# Design review: a minibinder for a Stenotrophomonas GCN5 family acetyltransferase

Target sequence: MANQEGIALAPAEPEDVEQLCTSLQRFNRPFVGEAQESEVRIVARDAQGALLGGILADVALGWLEIHVLWVEPGLRSTGLGSALLEACERRARELGAHSARLDTFDWQAEPFYACHGYAVFARLGDYPPGHERVFMSKRLV

Starting binder sequence: MLIRITIEIRNGRNGSVVTATYDIERVDGSYDVSATASFDGRVVKRFSARVDDILSALRARPRSFDDAGFLSALLR

Folding the sequences together gives this model.
Amino acid sequence: MANQEGIALAPAEPEDVEQLCTSLQRFNRPFVGEAQESEVRIVARDAQGALLGGILADVALGWLEIHVLWVEPGLRSTGLGSALLEACERRARELGAHSARLDTFDWQAEPFYACHGYAVFARLGDYPPGHERVFMSKRLV
Amino acid sequence: MLIRITIEIRNGRNGSVVTATYDIERVDGSYDVSATASFDGRVVKRFSARVDDILSALRARPRSFDDAGFLSALLR
């Protein structure tokens, strides 16, 4: 495990993980300051409490990042997806976001996001093999 | 009640949570909206409205509710 000259290479302990994260956060502090991070979670449920759809996102450093947008297949023509996205964007603006970004796979919802003003800025091929991962962004202000 | 939409915003710095819950029910071709805003579980605002579509429900604002009040609750 140890190699030469007093440098040892070993699996991380839980305390090492915490210290590495803290060290990076401390190094970044002068650049990001007191940047606010907020989680935005919006869900839609029916009268019985069943989940119909939702959007999971966060806002940090002036950016909304959308992680998940999902709507039950039987509801995808109802405008629920648009309502969730627009509500998320509105809350993100209130939280100080000037822009939004996401990534999606080529079999998912690129045309939906494009219809909402998102533009592709990168594609990664063979991610997974035979497909693309598509990165999109939008100015919110 | 046809649909309940819950918006939850969690401040990552201090863990405070602002929640807005919209109860939306279709009535005679329109939608009745009842909304409740809460800060860390305590109700701070309520309003109701009638709107023509679900997107308008999430845009609806009470007469006494404003963005500054919402942002102030979020920042506490």
């Amino acid at each position: 495990m140890a190699n030469q000259e007093g440098i040892a290479l070993a699996p991380a302990e839980p305390e090492d993980v915490e210290q590495l994260c803290t060290s990076l956060q401390r190094f970044n502090r002068p650049f990001v300051g007191e940047a606010q991070e907020s989680e935005v979670r919006i869900v839609a449920r029916d009268a019985q409490g069943a989940l119909l759809g939702g959007i999971l996102a966060d806002v940090a450093l002036g950016w909304l990042e959308i992680h998940v947008l999902w709507v039950e297949p039987g509801l995808r023509s109802t405008g629920l997806g648009s309502a969730l996205l627009e509500a998320c964007e509105r809350r993100a603006r209130e939280l100080g976001a000037h822009s939004a970004r996401l990534d999606t796979f080529d079999w998912q919802a690129e045309p939906f996001y494009a219809c909402h003003g998102y533009a592709v800025f990168a594609r990664l091929g063979d991610y997974p093999p035979g497909h693309e991962r598509v990165f999109m962004s939008k100015r919110l202000v | 009640m046809l649909i309940r939409i819950t918006i939850e915003i969690r401040n990552g710095r201090n863990g405070s949570v602002v929640t807005a819950t919209y109860d939306i029910e279709r009535v005679d071709g329109s939608y009745d909206v009842s909304a409740t805003a809460s800060f860390d579980g305590r109700v701070v605002k309520r309003f109701s409205a009638r709107v023509d579509d679900i997107l308008s429900a999430l845009r609806a604002r009470p007469r006494s509710f404003d963005d500054a009040g919402f942002l102030s609750a979020l920042l506490r």

The site on the acetyltransferase consisted of a strand, S38 to R45, its flanking loops, and a neighbouring helix bearing A83, E86, R90, R91, E94 and L95. The 76-residue starting binder paired its first strand and the following loop with the target's backbone, hydrogen-bonding to E37, E39, R41, V43 and R45. Side chains from that binder strand and from both binder helices met the target helix.

All structures here were computed, and every verdict on binding came from a prediction about the interface, not from a measurement. Each step changed the template, meaning the best binder up to that point, and was compared with it.

## Step 1: G12→R

The change G12→R, in the loop after the binder's first strand, was predicted to be beneficial. Glycine had offered only a backbone hydrogen bond to target E37. Arginine kept that bond, lay against target E37 and E39, and formed salt bridges with E39 and D58. A long, positive side chain probably suited this acidic patch. Binder I3 also gained contact with target A44, and R12 was carried into the new template.

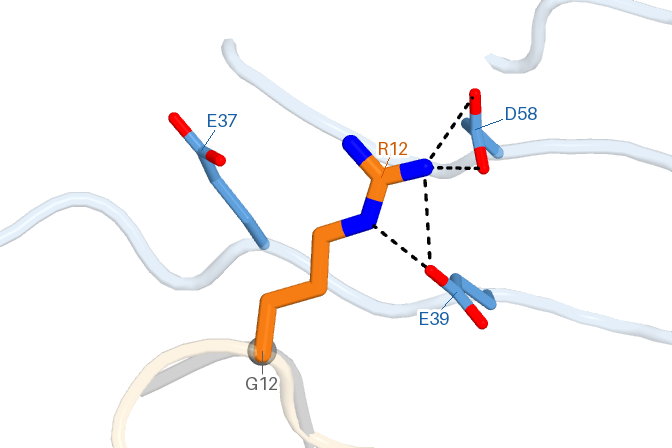
G12→R beside target E37, E39 and D58, with the old side chain in gray, the new one in orange and target residues in blue. Here and below, any dashes link polar atoms that lie close in one sampled model; the description keeps to bonds found in a majority of the models.

## Step 2: M1→E, I7→M, I9→K and R59→M

With M1→E, I7→M, I9→K and R59→M together, the design was predicted to bind far worse. In the template, binder M1 had rested on target A47, I7 on target I42 and R91, and I9 on target R91 and L95, while binder R59 paired with target E86. The variant could not be placed reliably, so its contacts were unknown. Lysine at position 9 was a plausible culprit, since it would put a positive charge in a packed spot beside target R91, but no change was isolated. The template was kept.

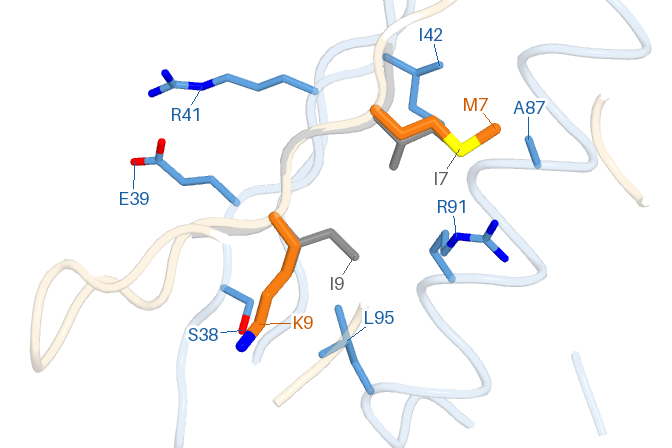
I9→K and I7→M, with target residues including I42, R91 and L95.

## Step 3: I54→L

In the binder's first helix, I54→L was predicted to be neutral. Neither isomer made lasting contact with the target, which probably explained the indifference. The template stayed as it was.

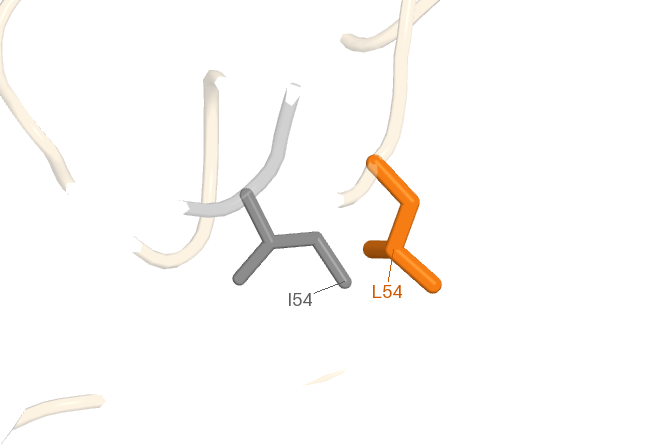
I54→L, with no target residue near enough to be drawn.

## Step 4: L71→M

The L71→M variant was predicted to bind about as well as the template and was not adopted. Leucine, in the binder's second helix, had no consistent target contact in the template. The longer, more flexible methionine reached target E94 and L95, but this added packing brought no evident advantage.

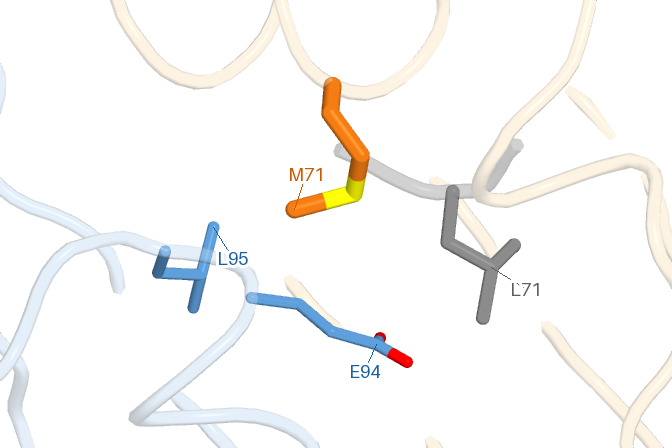
L71→M near target E94 and L95, with the old binder laid onto the new pose.

## Step 5: R10→K, R12→F, R59→W and L75→F

The combination of R10→K, R12→F, R59→W and L75→F was predicted to be deleterious. Binder positions 10 and 12 kept their backbone hydrogen bonds, but K10 lost the packing and salt bridge with target E39. Binder F12 covered target E37, S38 and E39 without arginine's bridges to E39 and D58. In the binder's helices, W59 traded a salt bridge with target E86 for packing against E86 and R90, and F75 settled on target L95, which leucine had only grazed.

Losing charge partners for the target's acidic residues was a likely cost, although no single change could be blamed. None was kept.

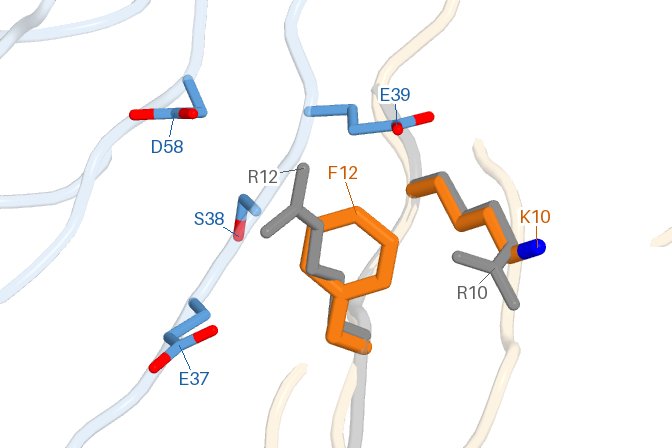
R12→F and R10→K beside target E37, S38, E39 and D58.

## Step 6: E8→Y

E8→Y, on the binder's first strand, was predicted to be neutral and left the template unchanged. Glutamate had formed a salt bridge with target R41. Tyrosine lay against that arginine instead, and the backbone hydrogen bond persisted. Aromatic rings often sit well against arginine, so one interaction may have replaced the other.

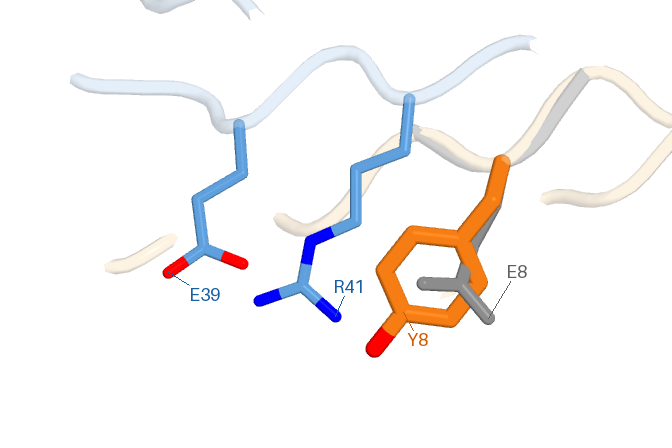
E8→Y next to target E39 and R41.

## Step 7: I5→T

With I5→T, the design was predicted to bind much as before. Isoleucine, on the first strand, had rested on target A44, whereas the smaller, more polar threonine only brushed target I42, V43 and A44. Binder I3 and L55 also lost their respective contacts with target A44 and A83. The interface apparently tolerated looser packing here, and the template retained I5.

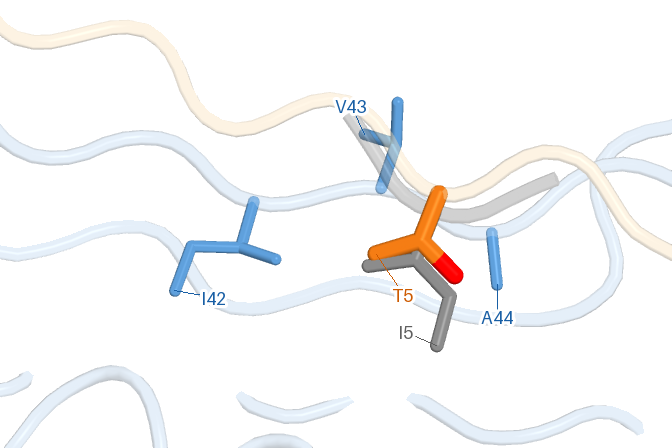
I5→T alongside target I42, V43 and A44.

## Step 8: E8→Q

The change E8→Q was predicted to be neutral and was not carried forward. Uncharged glutamine preserved the backbone hydrogen bond to target R41 but gave up the salt bridge, while binder R59 gained contact with target R90. Together with the tyrosine result, this suggested that position 8 did not need its negative charge.

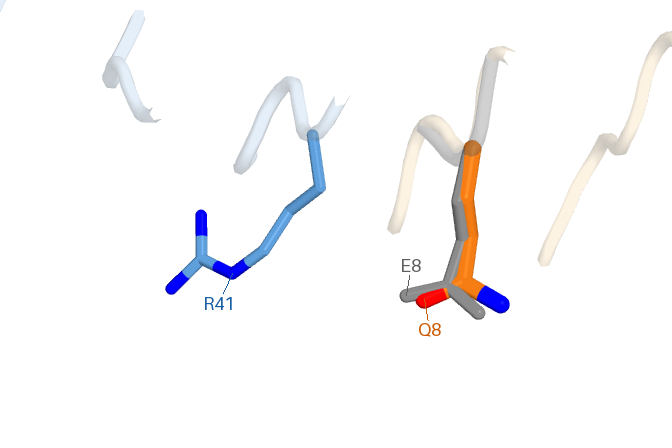
E8→Q beside target R41.

## Step 9: T6→N

A binder carrying T6→N was predicted to bind neither better nor worse, so the template stood. Both residues hydrogen-bonded to target V43 through the backbone, which requires no particular side chain. The salt bridge from binder R10 to target E39 disappeared without an evident penalty, hinting that it was dispensable.

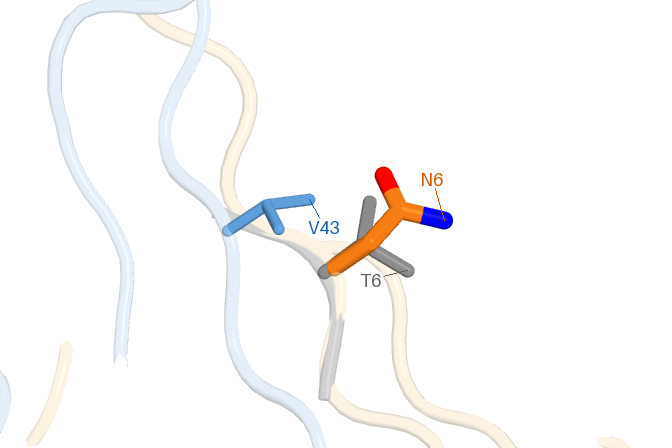
T6→N next to target V43.

## Step 10: S72→I

In the binder's second helix, S72→I was predicted to be neutral. Serine had no persistent partner on the target, and isoleucine added packing against target E94 and L95. As at position 71, more nonpolar contact with this end of the target helix seemed to count for little. The template kept serine.

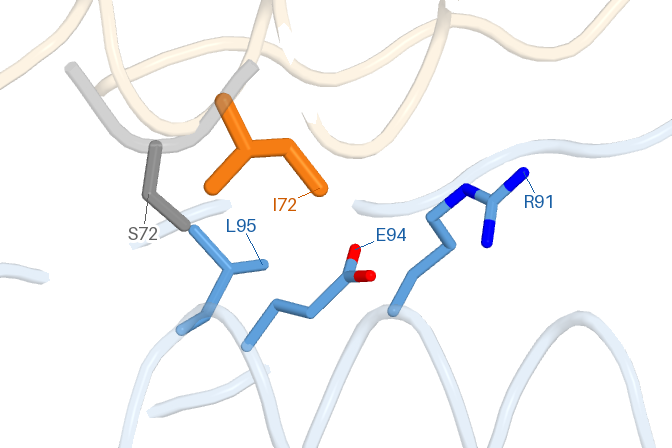
S72→I near target R91, E94 and L95.

## Step 11: I5→L, I9→Y, L58→F and S72→M

The design combining I5→L, I9→Y, L58→F and S72→M was predicted to bind far worse and was dropped. In the template, binder I5 had contacted target A44, I9 target R91 and L95, and L58 target A83, while binder S72 had no regular partner. No trustworthy arrangement of the new complex emerged.

The aromatic rings may have crowded spaces that fitted aliphatic side chains. As in step 2, binder I9 had been replaced, which cast suspicion on that position without proving it responsible.

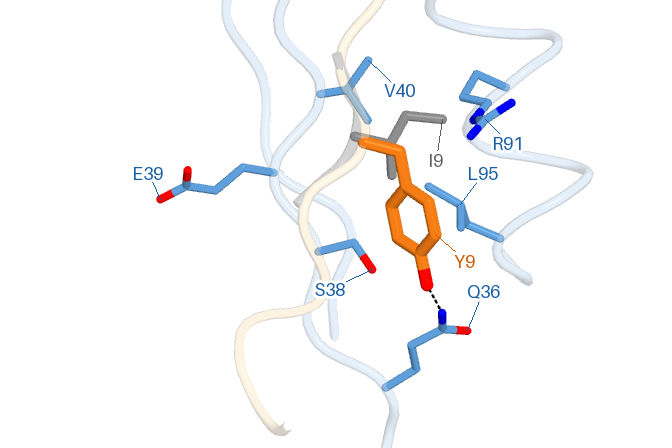
I9→Y, with target residues including V40, R91 and L95.

## Step 12: S72→G

S72→G was predicted to be neutral, and the template was retained. Neither residue engaged the target steadily, though binder L58 picked up contact with target A87. Glycine tends to destabilize helices, but no cost showed in this prediction.

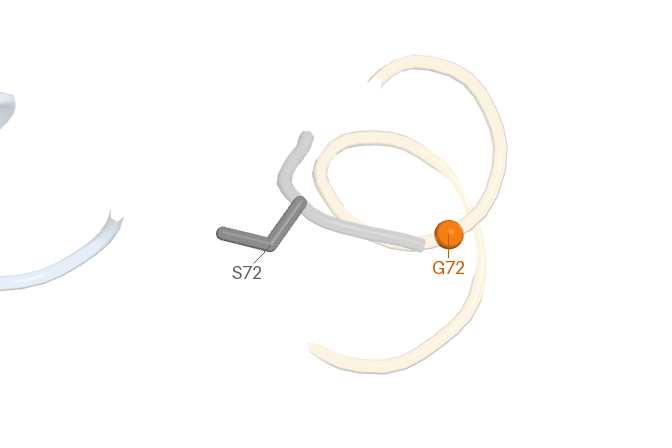
S72→G, with the old binder laid onto the new pose and no target residue close enough to show.

## Step 13: R61→I

After R61→I, in the first helix, the design was predicted to bind about equally well. Arginine had skimmed target R90, and isoleucine only skimmed target A87 and R91. Binder I3 lost contact with target A44, and binder Y22 lost its hydrogen bond to target R91. Any relief from removing a positive charge near the target's arginines was presumably small or offset. The change was not kept.

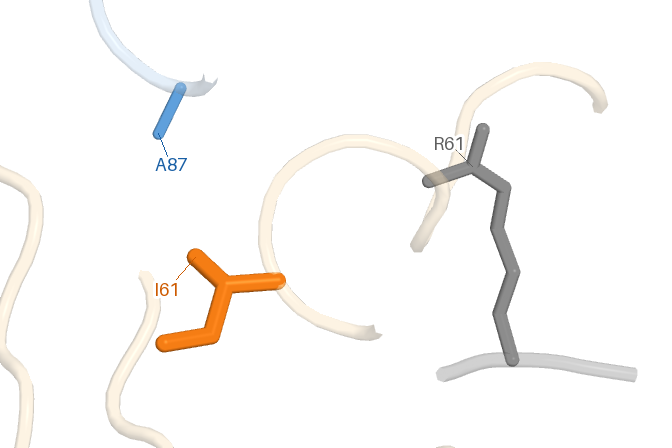
R61→I near target A87, with the old binder laid onto the new pose.

## Step 14: Y22→F

On the binder's second strand, Y22→F was predicted to be neutral. Removing the hydroxyl eliminated the hydrogen bond to target R91 and left the ring without a stable target contact. That bond therefore appeared to contribute little, in agreement with step 13. Tyrosine remained in the template.

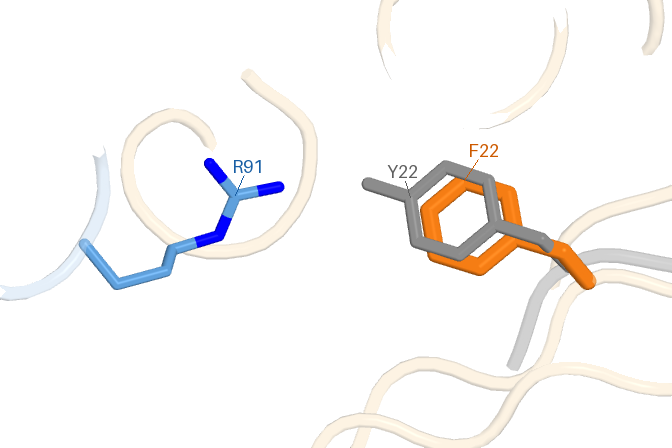
Y22→F beside target R91.

## Step 15: I7→M, V51→R, I54→L and R61→L

With I7→M, V51→R, I54→L and R61→L, the design was predicted to bind better and became the template. Binder M7 lay against target I42 and R91, as isoleucine had. Binder position 51, on the fourth strand, and position 54 still made no lasting target contact. Binder L61 lightly touched target A83, A87 and R91 instead of R90.

Elsewhere, binder I9 gained packing with target V40, L58 with target L80, and P62 with target E86. Binder I3 lost target A44, and binder R10 lost its packing and salt bridge with target E39. The binder may have settled more snugly against the target helix, but no one change could be credited. I54→L had been neutral alone, and the presence of M7 suggested that methionine was not by itself the trouble in step 2.

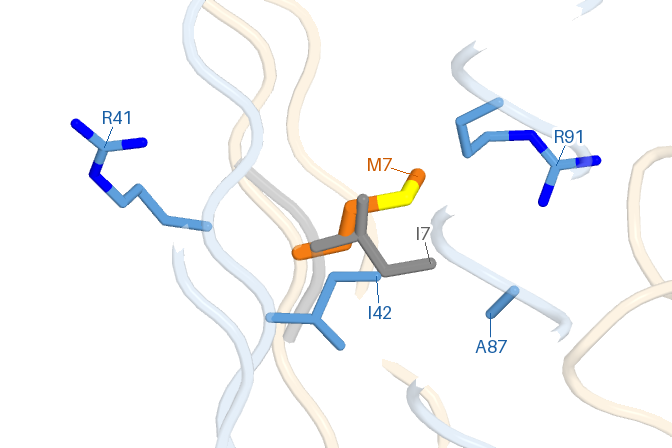
I7→M among target R41, I42, A87 and R91.

## Step 16: R10→H

R10→H, on the first strand, was predicted to be neutral and was not adopted. In this template, arginine had supplied just a backbone hydrogen bond to target E39. Histidine kept it and added packing and a hydrogen bond with target R41. Binder L58 gained contact with target T78, while binder N11 lost a hydrogen bond to target Q36. Position 10 did not seem to require arginine.

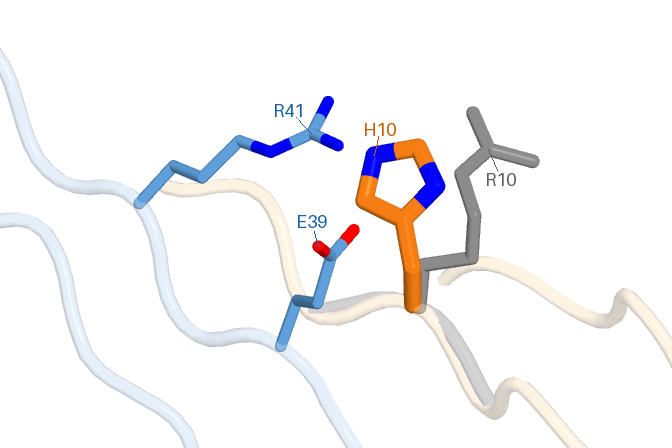
R10→H next to target E39 and R41.

## Step 17: I5→Y

The I5→Y variant was predicted to bind worse, so the template kept isoleucine. Tyrosine maintained the contact with target A44 and extended to target L80, but a backbone hydrogen bond from binder P62 to target R90 was lost. Since the smaller threonine had been tolerated in an earlier template, bulk was the likelier problem: the ring may have shifted the binder's seat on the target helix.

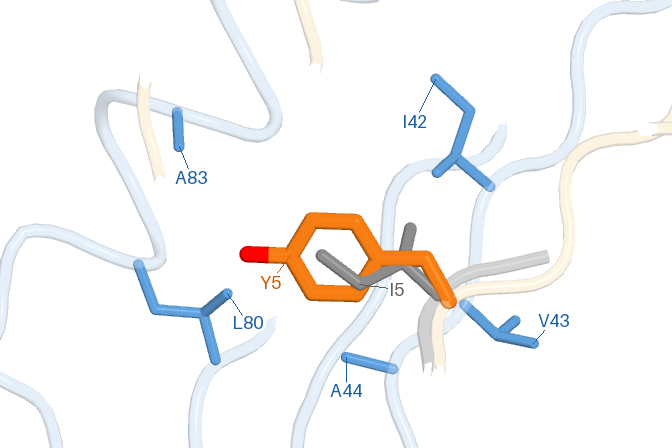
I5→Y among target I42, V43, A44, L80 and A83.

## Step 18: A20→F

On the binder's second strand, A20→F was predicted to be beneficial and was carried into the template. Alanine had no regular target contact, and phenylalanine only grazed target R91. Around that arginine, however, the backbones of binder L61, S64 and F65 gained hydrogen bonds, while that of P62 lost its own. Binder I9 also lost contact with target L95.

The benefit was probably indirect. The ring may have filled space near target R91 and helped align it with the binder loop after the first helix, since backbone carbonyls are good partners for arginine.

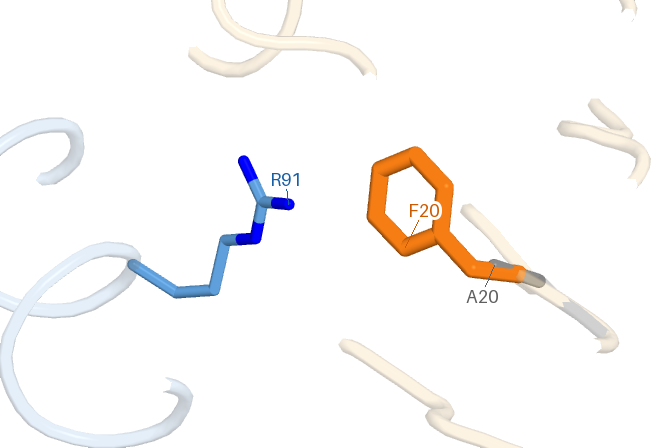
A20→F beside target R91.

## Step 19: L55→I

L55→I, in the first helix, was predicted to be neutral and was not kept. Leucine had rested on target G79, while isoleucine made only glancing contact with target S77 and T78. Binder L58 gained packing with target T78, and binder L61 gained target A83 but lost its backbone bond to target R91. Binder R13 also came near the like-charged target R29. These shifts may have cancelled out.

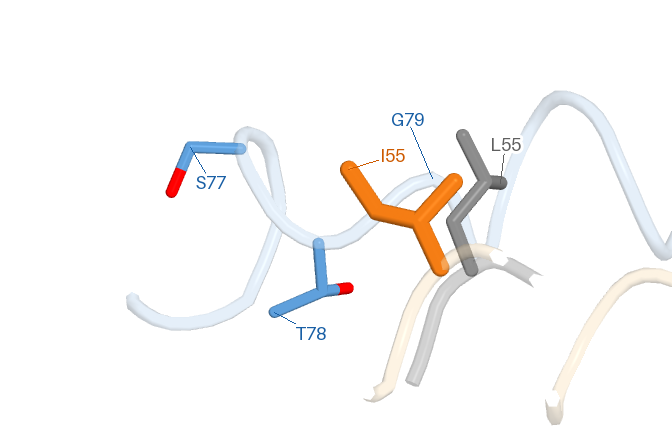
L55→I near target S77, T78 and G79.

## The resulting design

The best design overall came from step 18 and was predicted to bind far better than the start, with a confidently modelled interface. It carried I7→M, G12→R, A20→F, V51→R, I54→L and R61→L.

Final binder sequence: MLIRITMEIRNRRNGSVVTFTYDIERVDGSYDVSATASFDGRVVKRFSARRDDLLSALRALPRSFDDAGFLSALLR

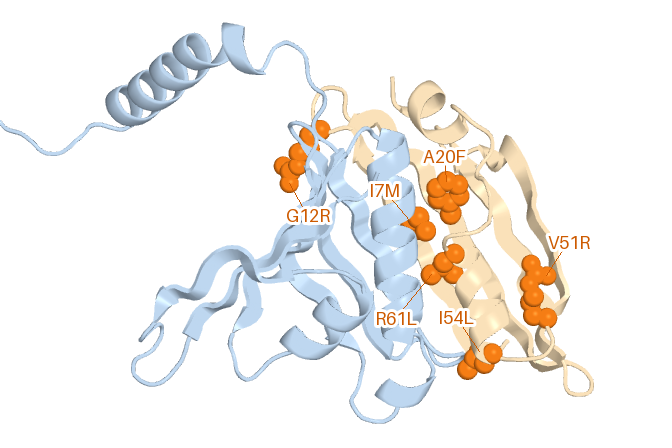
The whole final complex, with the target in pale blue, the binder in pale orange and side chains that differ from the start as orange spheres.

## What this target wants from a binder

The predictions favored a binder that paired with the target strand through the backbone at positions 4, 6, 8, 10 and 12. Side chains at 6, 8 and 10 tolerated the single changes tried. At position 12 they favored arginine, reaching the target's acidic E39 and D58.

Between the target's strand and helix, the favored binder used medium-sized nonpolar residues: isoleucine at 5, where threonine was also tolerated, methionine at 7 and isoleucine at 9. Binder leucines at 55, 58 and 61 covered target G79, L80 and A87. Target R91 was surrounded by binder M7, I9 and L71 and by the backbone at 61, 64 and 65, an arrangement apparently helped by phenylalanine at 20. Binder D66 paired with target R90.

The predictions disfavored tyrosine at binder position 5. Less certainly, because the changes came in groups, they argued against lysine or tyrosine at 9 and against removing the salt bridges from 10, 12 and 59 together. Extra packing on target E94 and L95 from binder positions 71 or 72 brought no predicted gain.